The target was the sialic acid O-acetyltransferase from Erysipelotrichaceae.

Target sequence: MKLLIIGCGGHGRCCLEIAEAMNQYDEIAFLDDGHINEMIQGRKVIGKINDIDKYMQDFDEVFIAIGNNHFRKELIKKVESQNYKLATLIHPDSRTSKHSYIDKGTVIFPYACIESNARIGKGCIICSNTVINHDATVQDDCLIYSNSTIRAEAVIEEETRIGSNCCISFRGHVLKQSDIKDGEVV

Starting binder sequence: SLDELPDEADRQIARRAMQKAITLGNRNPALRGDAIRLLENVMAGESVESLLESAVEIIEKIIASGADNTEDVRETLRNGQAILARVR

Computed backbone of the complex, before any changes:
Amino acid sequence: MKLLIIGCGGHGRCCLEIAEAMNQYDEIAFLDDGHINEMIQGRKVIGKINDIDKYMQDFDEVFIAIGNNHFRKELIKKVESQNYKLATLIHPDSRTSKHSYIDKGTVIFPYACIESNARIGKGCIICSNTVINHDATVQDDCLIYSNSTIRAEAVIEEETRIGSNCCISFRGHVLKQSDIKDGEVV
Amino acid sequence: SLDELPDEADRQIARRAMQKAITLGNRNPALRGDAIRLLENVMAGESVESLLESAVEIIEKIIASGADNTEDVRETLRNGQAILARVR
Repeated sequence: MKLLIIGCGGHGRCCLEIAEAMNQYDEIAFLDDGHINEMIQGRKVIGKINDIDKYMQDFDEVFIAIGNNHFRKELIKKVESQNYKLATLIHPDSRTSKHSYIDKGTVIFPYACIESNARIGKGCIICSNTVINHDATVQDDCLIYSNSTIRAEAVIEEETRIGSNCCISFRGHVLKQSDIKDGEVV
Repeated sequence: SLDELPDEADRQIARRAMQKAITLGNRNPALRGDAIRLLENVMAGESVESLLESAVEIIEKIIASGADNTEDVRETLRNGQAILARVR
């Protein structure tokens, strides 16, 4: 399969490594507004993000490696509006329950744990060592930084950013577009 | 609805006040009903004035009860009150 990754910054390089570890893609390229024609970790930046329509037809799947939740959401809308397939990137060293649900456009980093009946929406970023306990819901376009715990039955509404080393309490409810700072207990 | 506030920084301040009120109110049995109603009203898109008034009242009661009086909670209250004063 051929994968097109949007964004070649730090997050984009991490997503490349996850995609490579999955061992599913025989060709991978980037779009980014910088570094045009450069090789980033052995993969070429072939064009600008605004040219996504031009390039994505040459690829089987697209992945939006953009940290900003709203910008990522808007690019996902564009990809879907033209009926192209969004990749789901799940590092093989993560532990994801067969009874969980992980929607398209989401990336799960190494050592993340997704428990039974947890639901992860579209376009989420679940960073390393983060645990999504059983029956928790993470809605679309969320970014959850490393080493955080989303406790059982909690609900994280869309476009929310949760910092590193956070704990969202049992049955906690985080409002949409929230920005929970590092180390917070909610 | 928070969309009534044109400035993103103000929306984040208001959101943080409402989130704190919901979180702390839900942990306190005497305020749990108020926290549930606030959450319902946020989801229903009520006016920012109504939502902030409810959030501020919950946080004030939490502080007064002694259940939480950290600087984070006090700062959240002050910032929420400032937004509320501007929209009244």

Every structure and binding effect described here was predicted by computation, not measured.

## Step 1: M18→I and T76→I

With M18→I in binder helix 1 and T76→I in helix 4, predicted binding was reduced. M18 had only grazed target L175, and T76 had had no stable target contact. The variant could not be placed reliably on the target, so the contacts did not explain the loss. The starting sequence remained the working design.

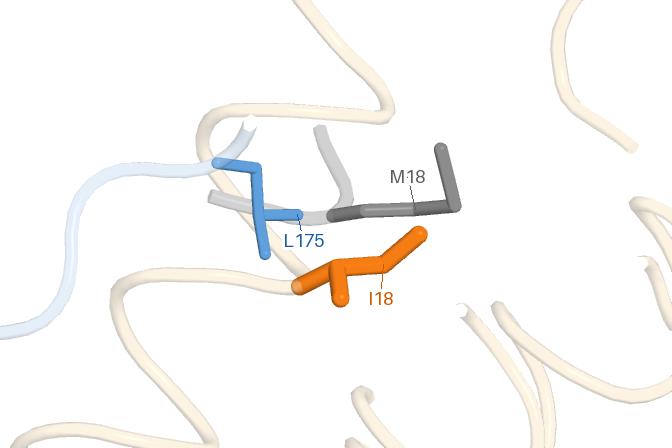
Binder M18→I beside target L175, with the old side chain in gray, the new one in orange and the target in blue. In every panel, a dashed line is a polar contact in that particular model; the text follows the consensus of the predictions, so the two can differ.

## Step 2: M43→Y and I62→A

Pairing M43→Y in helix 2 with I62→A in helix 3 raised predicted affinity sharply. Where methionine had only brushed target E157, the tyrosine lay against target E157 and K176, hydrogen-bonding to E157 and to the K176 backbone. Binder R15 and Q19 also gained hydrogen bonds to target S178, although some other contacts were lost. Position 62 had no lasting target contact in either form, so the tyrosine, with its broad ring and hydroxyl, was the likelier contributor, but it was not tested alone. Both substitutions entered the working design.

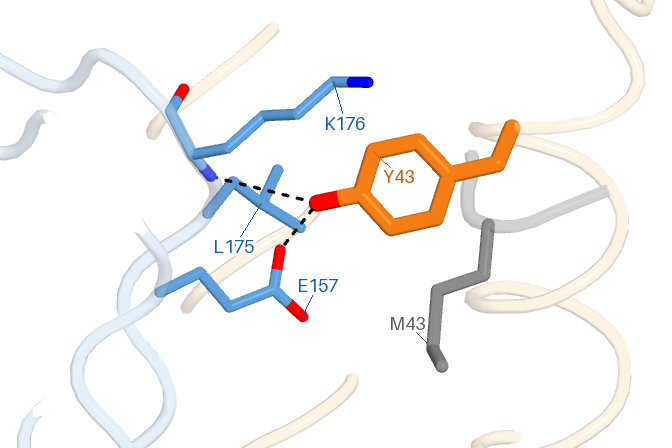
Binder M43→Y with target E157, L175 and K176.

## Step 3: R15→Y and R16→L

The helix 1 variant carrying R15→Y and R16→L greatly underperformed in silico and was dropped. Binder R15 had hydrogen-bonded to target S178 and the K176 backbone, while R16 had formed a salt bridge with target E184 and bonded to the V185 backbone. No dependable model of the new complex emerged. Removing long, charged hydrogen-bond donors plausibly caused the loss, though their separate shares were unknown.

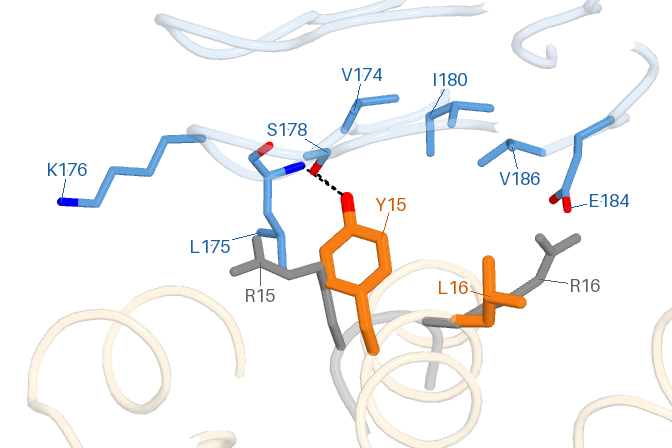
Binder R15→Y and R16→L among target residues including K176, S178 and E184.

## Step 4: R15→T and Q19→W

Substituting R15→T and Q19→W made predicted affinity fall steeply, and neither was kept. Binder Q19 had rested against target V174 and L175, with hydrogen bonds to the L175 backbone and S178. The variant's placement was uncertain. Threonine may have been too short to replace the arginine's bonds, and tryptophan may have been too large for a site so close to the target chain.

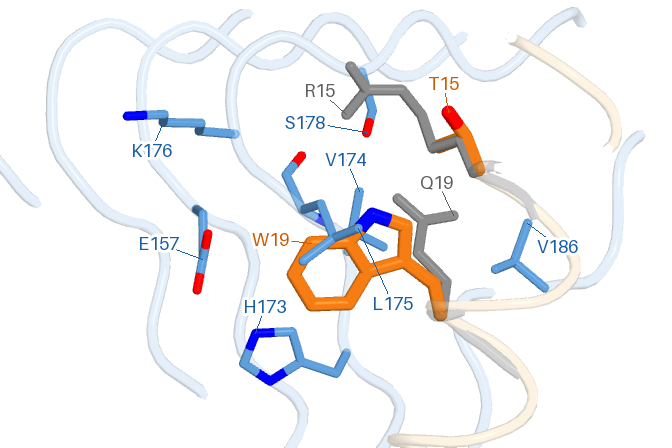
Binder R15→T and Q19→W, overlaid on the earlier design's placement, near target V174, L175, K176 and S178.

## Step 5: Q19→M and R27→T

After Q19→M and R27→T, both in helix 1, predicted binding was much reduced, and the working design stood. Methionine lacked the amide behind the glutamine's hydrogen bonds, and threonine lacked the reach of binder R27, which had bonded to target S169 and the F170 backbone. With no trustworthy bound arrangement and the substitutions made together, neither could be singled out.

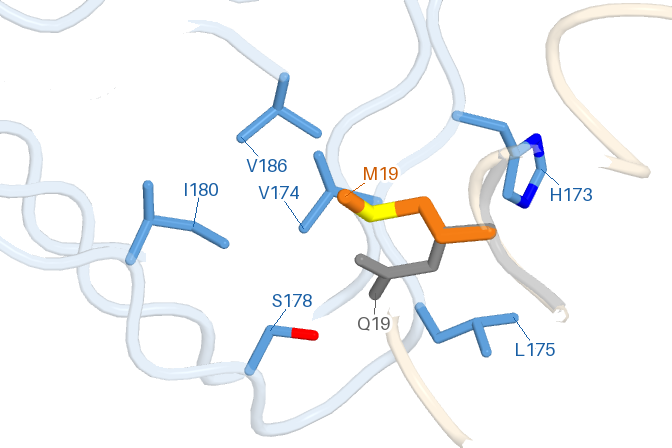
Binder Q19→M, overlaid on the earlier design's placement, near target H173, V174, L175 and S178.

## Step 6: D72→L

The single substitution D72→L in helix 4 improved predicted binding. The aspartate had made no consistent target contact, whereas leucine settled against target V185. The gain probably came from this pairing of nonpolar side chains. Removing a negative charge may also have helped, since D72 had been near target E184 in the starting complex. L72 was carried forward.

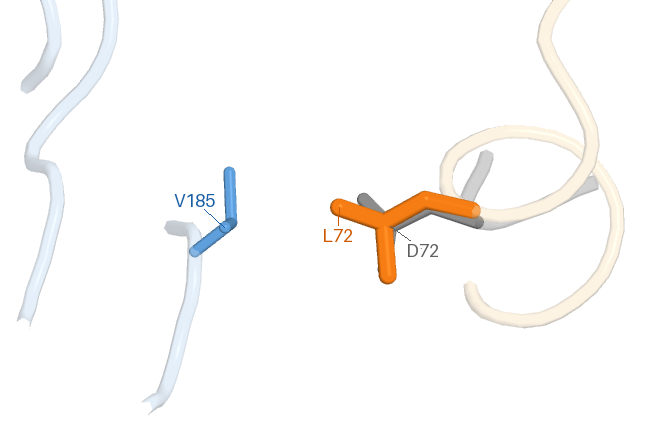
Binder D72→L beside target V185.

## Step 7: T76→I

Made on its own, T76→I lowered predicted affinity sharply and was discarded. Neither residue at this helix 4 position held a contact with the target, yet the binder shifted. Despite some new contacts along helix 1, binder R16 lost its salt bridge to target E184, and R15 lost its bond to target S178. The effect seemed indirect, perhaps arising from altered packing between the binder's helices.

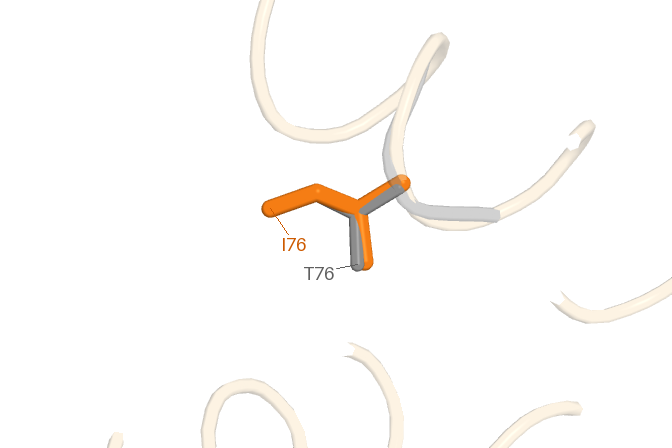
Binder T76→I, with the old binder overlaid on the new placement and no target residue near enough to draw.

## Step 8: R37→Q and Y43→L

A helix 2 variant with R37→Q and Y43→L underperformed in silico by a wide margin. Position 37 had no persistent target contact before or after. Leucine at 43 only skimmed target E157, giving up the tyrosine's hydrogen bonds and its fit against target E157, L175 and K176. The binder also moved and lost its salt bridge to target E184. Loss of the tyrosine was the more visible explanation, though R37→Q could have contributed. Neither was retained.

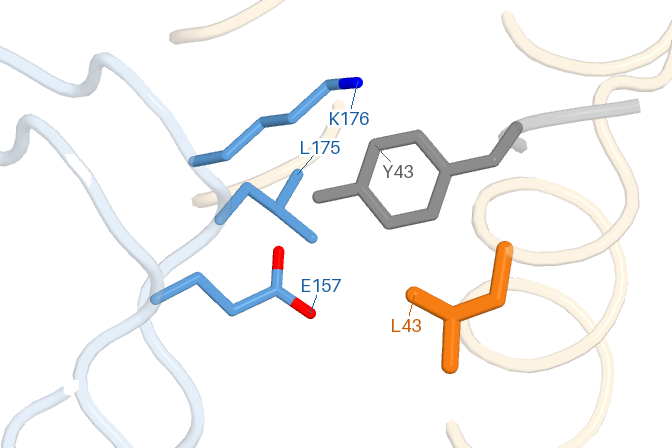
Binder Y43→L with target E157, L175 and K176.

## Step 9: K20→F

K20→F in helix 1 strongly reduced predicted binding, so the lysine stayed. It had made only glancing contact with target V186, and phenylalanine pressed more fully against that residue. The contacts did not account for the result, which showed that added nonpolar contact did not guarantee a predicted gain.

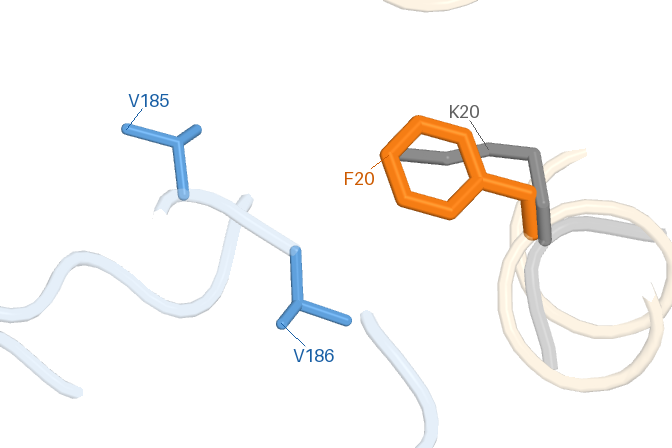
Binder K20→F near target V185 and V186.

## Step 10: Y43→K

With Y43→K, predicted affinity fell. Lysine formed a salt bridge with target E157, and binder V42 came against target L175, but the tyrosine's packing and its bond to the target K176 backbone disappeared. A complementary charge apparently did not make up for these contacts. The working design kept Y43.

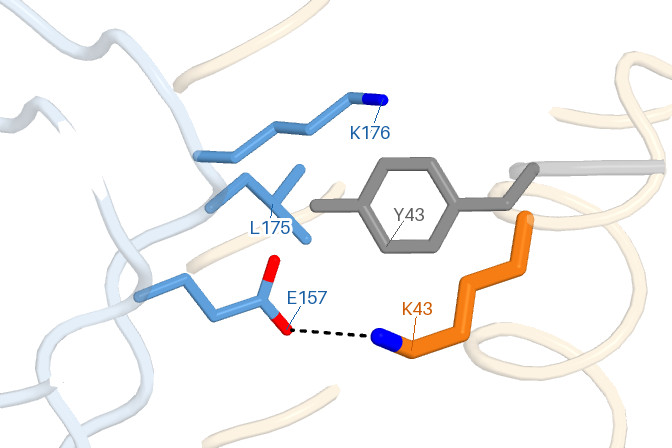
Binder Y43→K with target E157, L175 and K176.

## Step 11: T23→S and R27→Q

Together, T23→S and R27→Q in helix 1 produced a large drop in predicted affinity and were set aside. Serine, like threonine, sat against target G172 and bonded to the H173 backbone. Glutamine, like arginine, bonded to the target F170 backbone and lay along R171. These preserved contacts left the drop unexplained. The missing methyl group or positive charge might have mattered, but the step did not separate them.

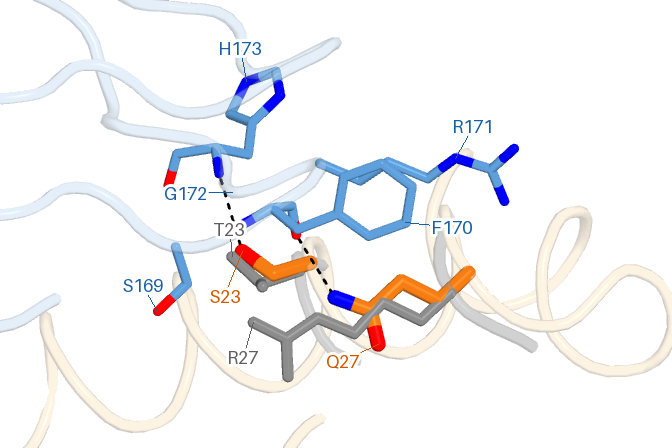
Binder T23→S and R27→Q along target residues S169 to H173.

## Step 12: Q19→G

The Q19→G variant outperformed the working design in silico and replaced it. Glycine surrendered the glutamine's packing and hydrogen bonds, keeping only light contact with target H173 and L175. Meanwhile, binder Q12 gained hydrogen bonds to the backbone of target Q177 and D179 and nestled against S178. Other contacts lapsed, including the bonds from binder R15 to target S178 and from binder Y43 to the target K176 backbone.

Glycine usually costs a helix some stability, but here the absent side chain may have let helix 1 seat more favorably. That reading was compatible with the losses in the paired steps that put tryptophan or methionine here.

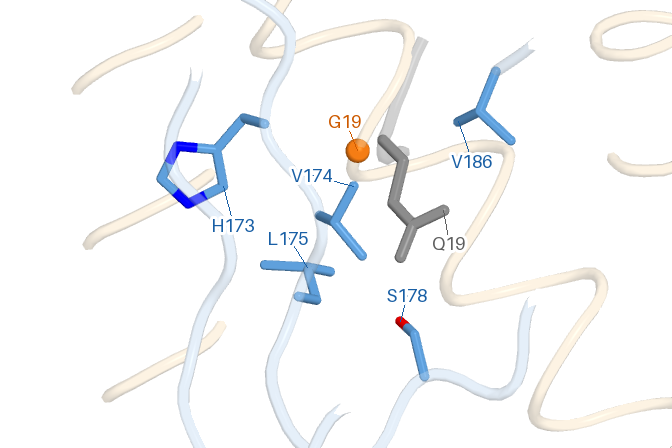
Binder Q19→G near target H173, V174, L175 and S178.

## Step 13: Y43→I

Y43→I left predicted binding essentially unchanged and was not adopted. Isoleucine made no sustained target contact, whereas tyrosine had touched and hydrogen-bonded to target E157. Since step 12, however, the tyrosine had no longer engaged target L175 or K176. That smaller role may explain why it was easier to replace than in steps 8 and 10.

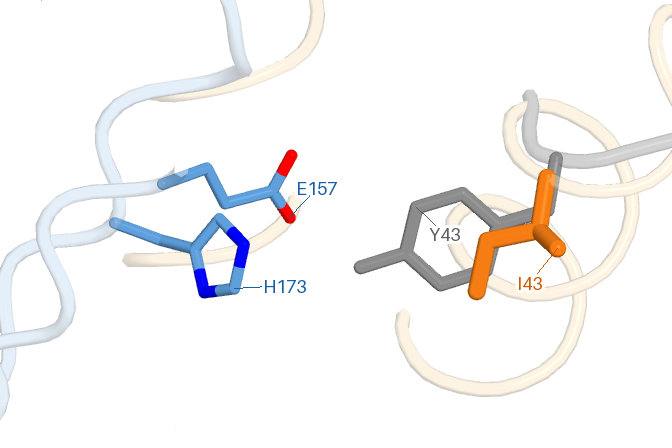
Binder Y43→I with target E157 and H173.

## Step 14: R16→Q and N26→P

Introducing R16→Q and N26→P into helix 1 greatly reduced predicted binding, and both were rejected. Glutamine met target I180 in place of the arginine's salt bridge with target E184 and contact with V186. Proline lost the asparagine's hydrogen bond to the target R171 backbone and, lacking a backbone NH, may also have disturbed the helix. Either substitution could have been costly.

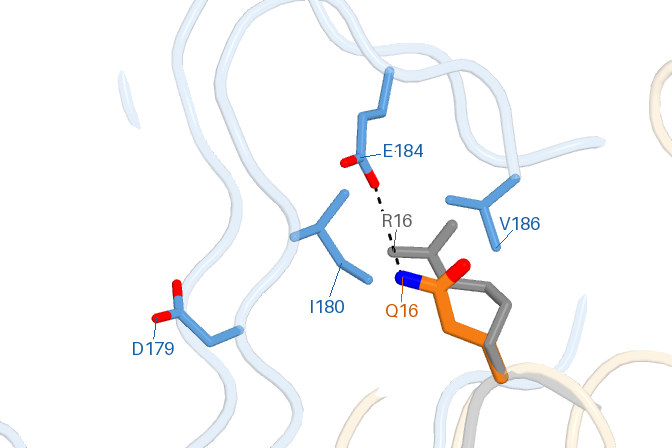
Binder R16→Q with target D179, I180, E184 and V186.

## Step 15: R16→M

When R16→M was made alone, predicted affinity declined. Methionine preserved the contact with target V186 but could not form the salt bridge to E184, suggesting that the arginine's charged tip mattered beyond its nonpolar stem. Binder R32 also ended up near the similarly charged target R171, a possible further penalty. R16 remained in the working design.

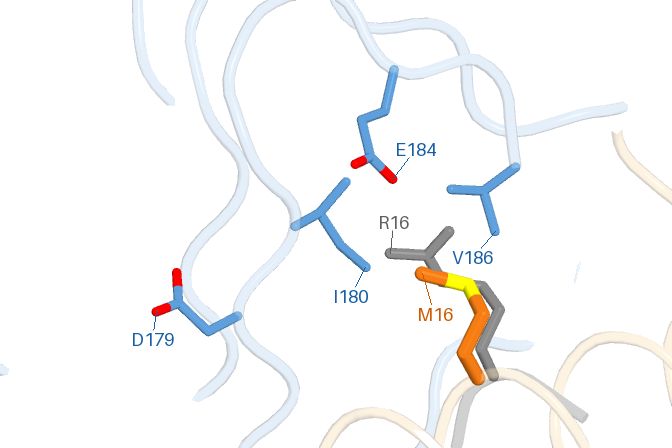
Binder R16→M with target D179, I180, E184 and V186.

## Step 16: Q12→E and K20→W

The helix 1 combination of Q12→E and K20→W heavily underperformed in silico and went no further. Glutamate kept its contacts with target D179 but lost those with S178 and the Q177 backbone, and binder R15 lost its bond to the target K176 backbone. An acid beside target D179 may have been unfavorable. Tryptophan leaned on target V186 as phenylalanine had in step 9, so it too could have been responsible.

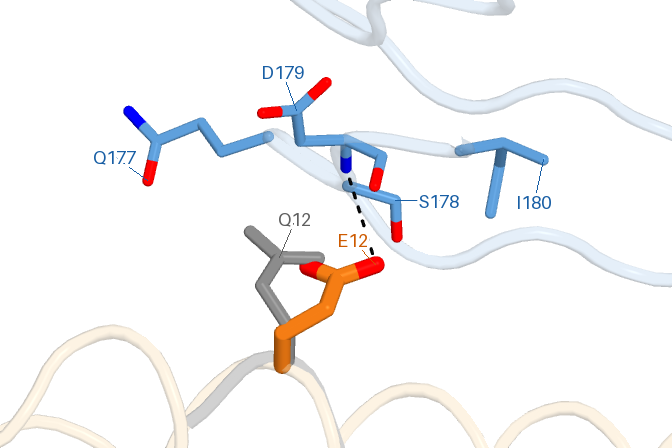
Binder Q12→E along target residues Q177 to I180.

## Step 17: R27→A and L39→Y

With R27→A in helix 1 and L39→Y in helix 2, predicted affinity fell far below that of the working design, which was retained. The new tyrosine kept the leucine's contact with target H173 and added a hydrogen bond to E157, while binder Y43 regained target L175 and K176. However, alanine lost the bond to the target F170 backbone, and binder N26 let go of target R171. Losses at this end of helix 1 may have outweighed the new contacts.

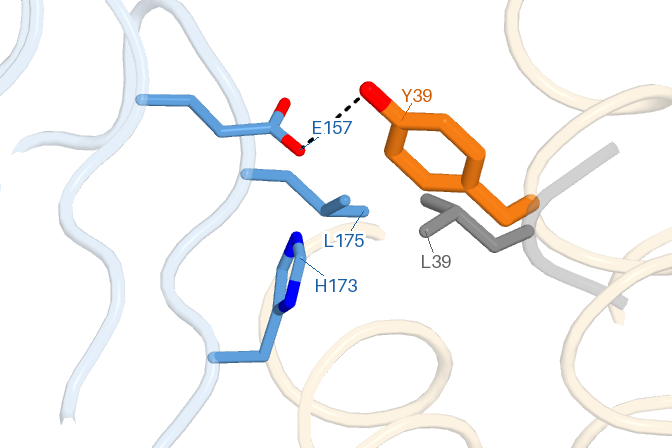
Binder L39→Y with target E157, H173 and L175.

## Step 18: R27→M

R27→M by itself sharply reduced predicted binding and was not carried forward. Methionine made only faint contact with target F170 and could not replace the arginine's hydrogen bond to its backbone. Glutamine had kept that bond in step 11, where predicted affinity also fell, so the arginine's charge or reach may have counted as well.

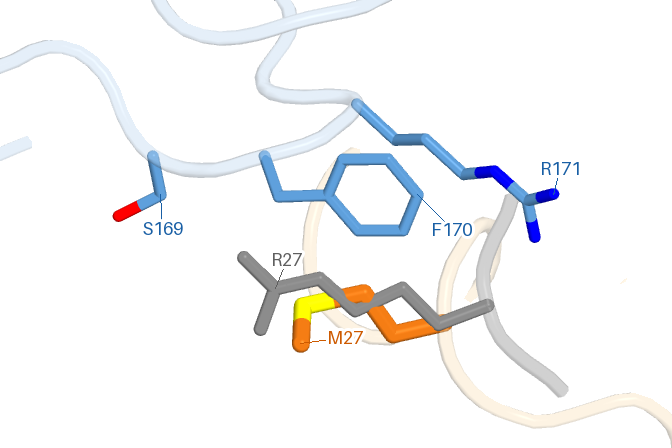
Binder R27→M with target S169, F170 and R171.

## The final design and what the target favored

The best design was the working design from step 12, carrying Q19→G, M43→Y, I62→A and D72→L. It far outperformed the start in silico, and its interface was modelled with confidence.

Final binder sequence: SLDELPDEADRQIARRAMGKAITLGNRNPALRGDAIRLLENVYAGESVESLLESAVEIIEKAIASGADNTELVRETLRNGQAILARVR

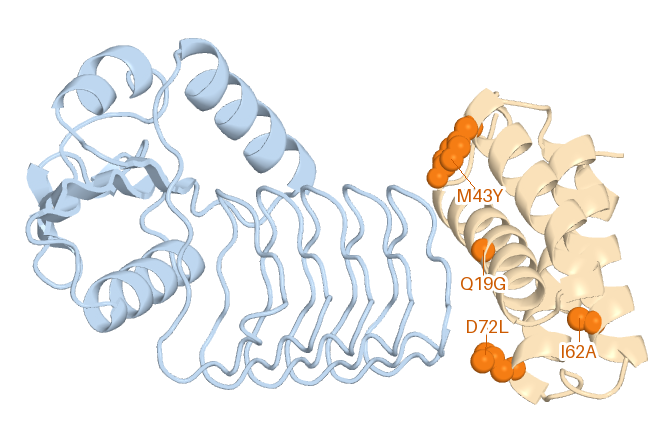
The whole final complex, with the target in pale blue, the binder in pale orange and the side chains that differ from the start as orange spheres.

The predictions favored a binder whose helix 1 offered hydrogen-bonding groups to the backbone of the target's C-terminal loops. Binder Q12 bonded to target Q177 and D179, R15 to target K176, T23 to target H173, N26 to target R171, and R27 to target F170. Single substitutions supported arginine most clearly at binder positions 27 and 16, the latter paired with target E184. Around these polar contacts, binder M18 lay against target L175, and binder I22 and L39 against target H173.

The predictions also favored leucine at binder position 72, facing target V185, and glycine at 19. Tyrosine at 43 suited target E157, although isoleucine did about as well once G19 was present. They argued against an aromatic residue at binder position 20, isoleucine at 76, and trading the interface arginines of helix 1 for uncharged side chains, even when nonpolar contact survived.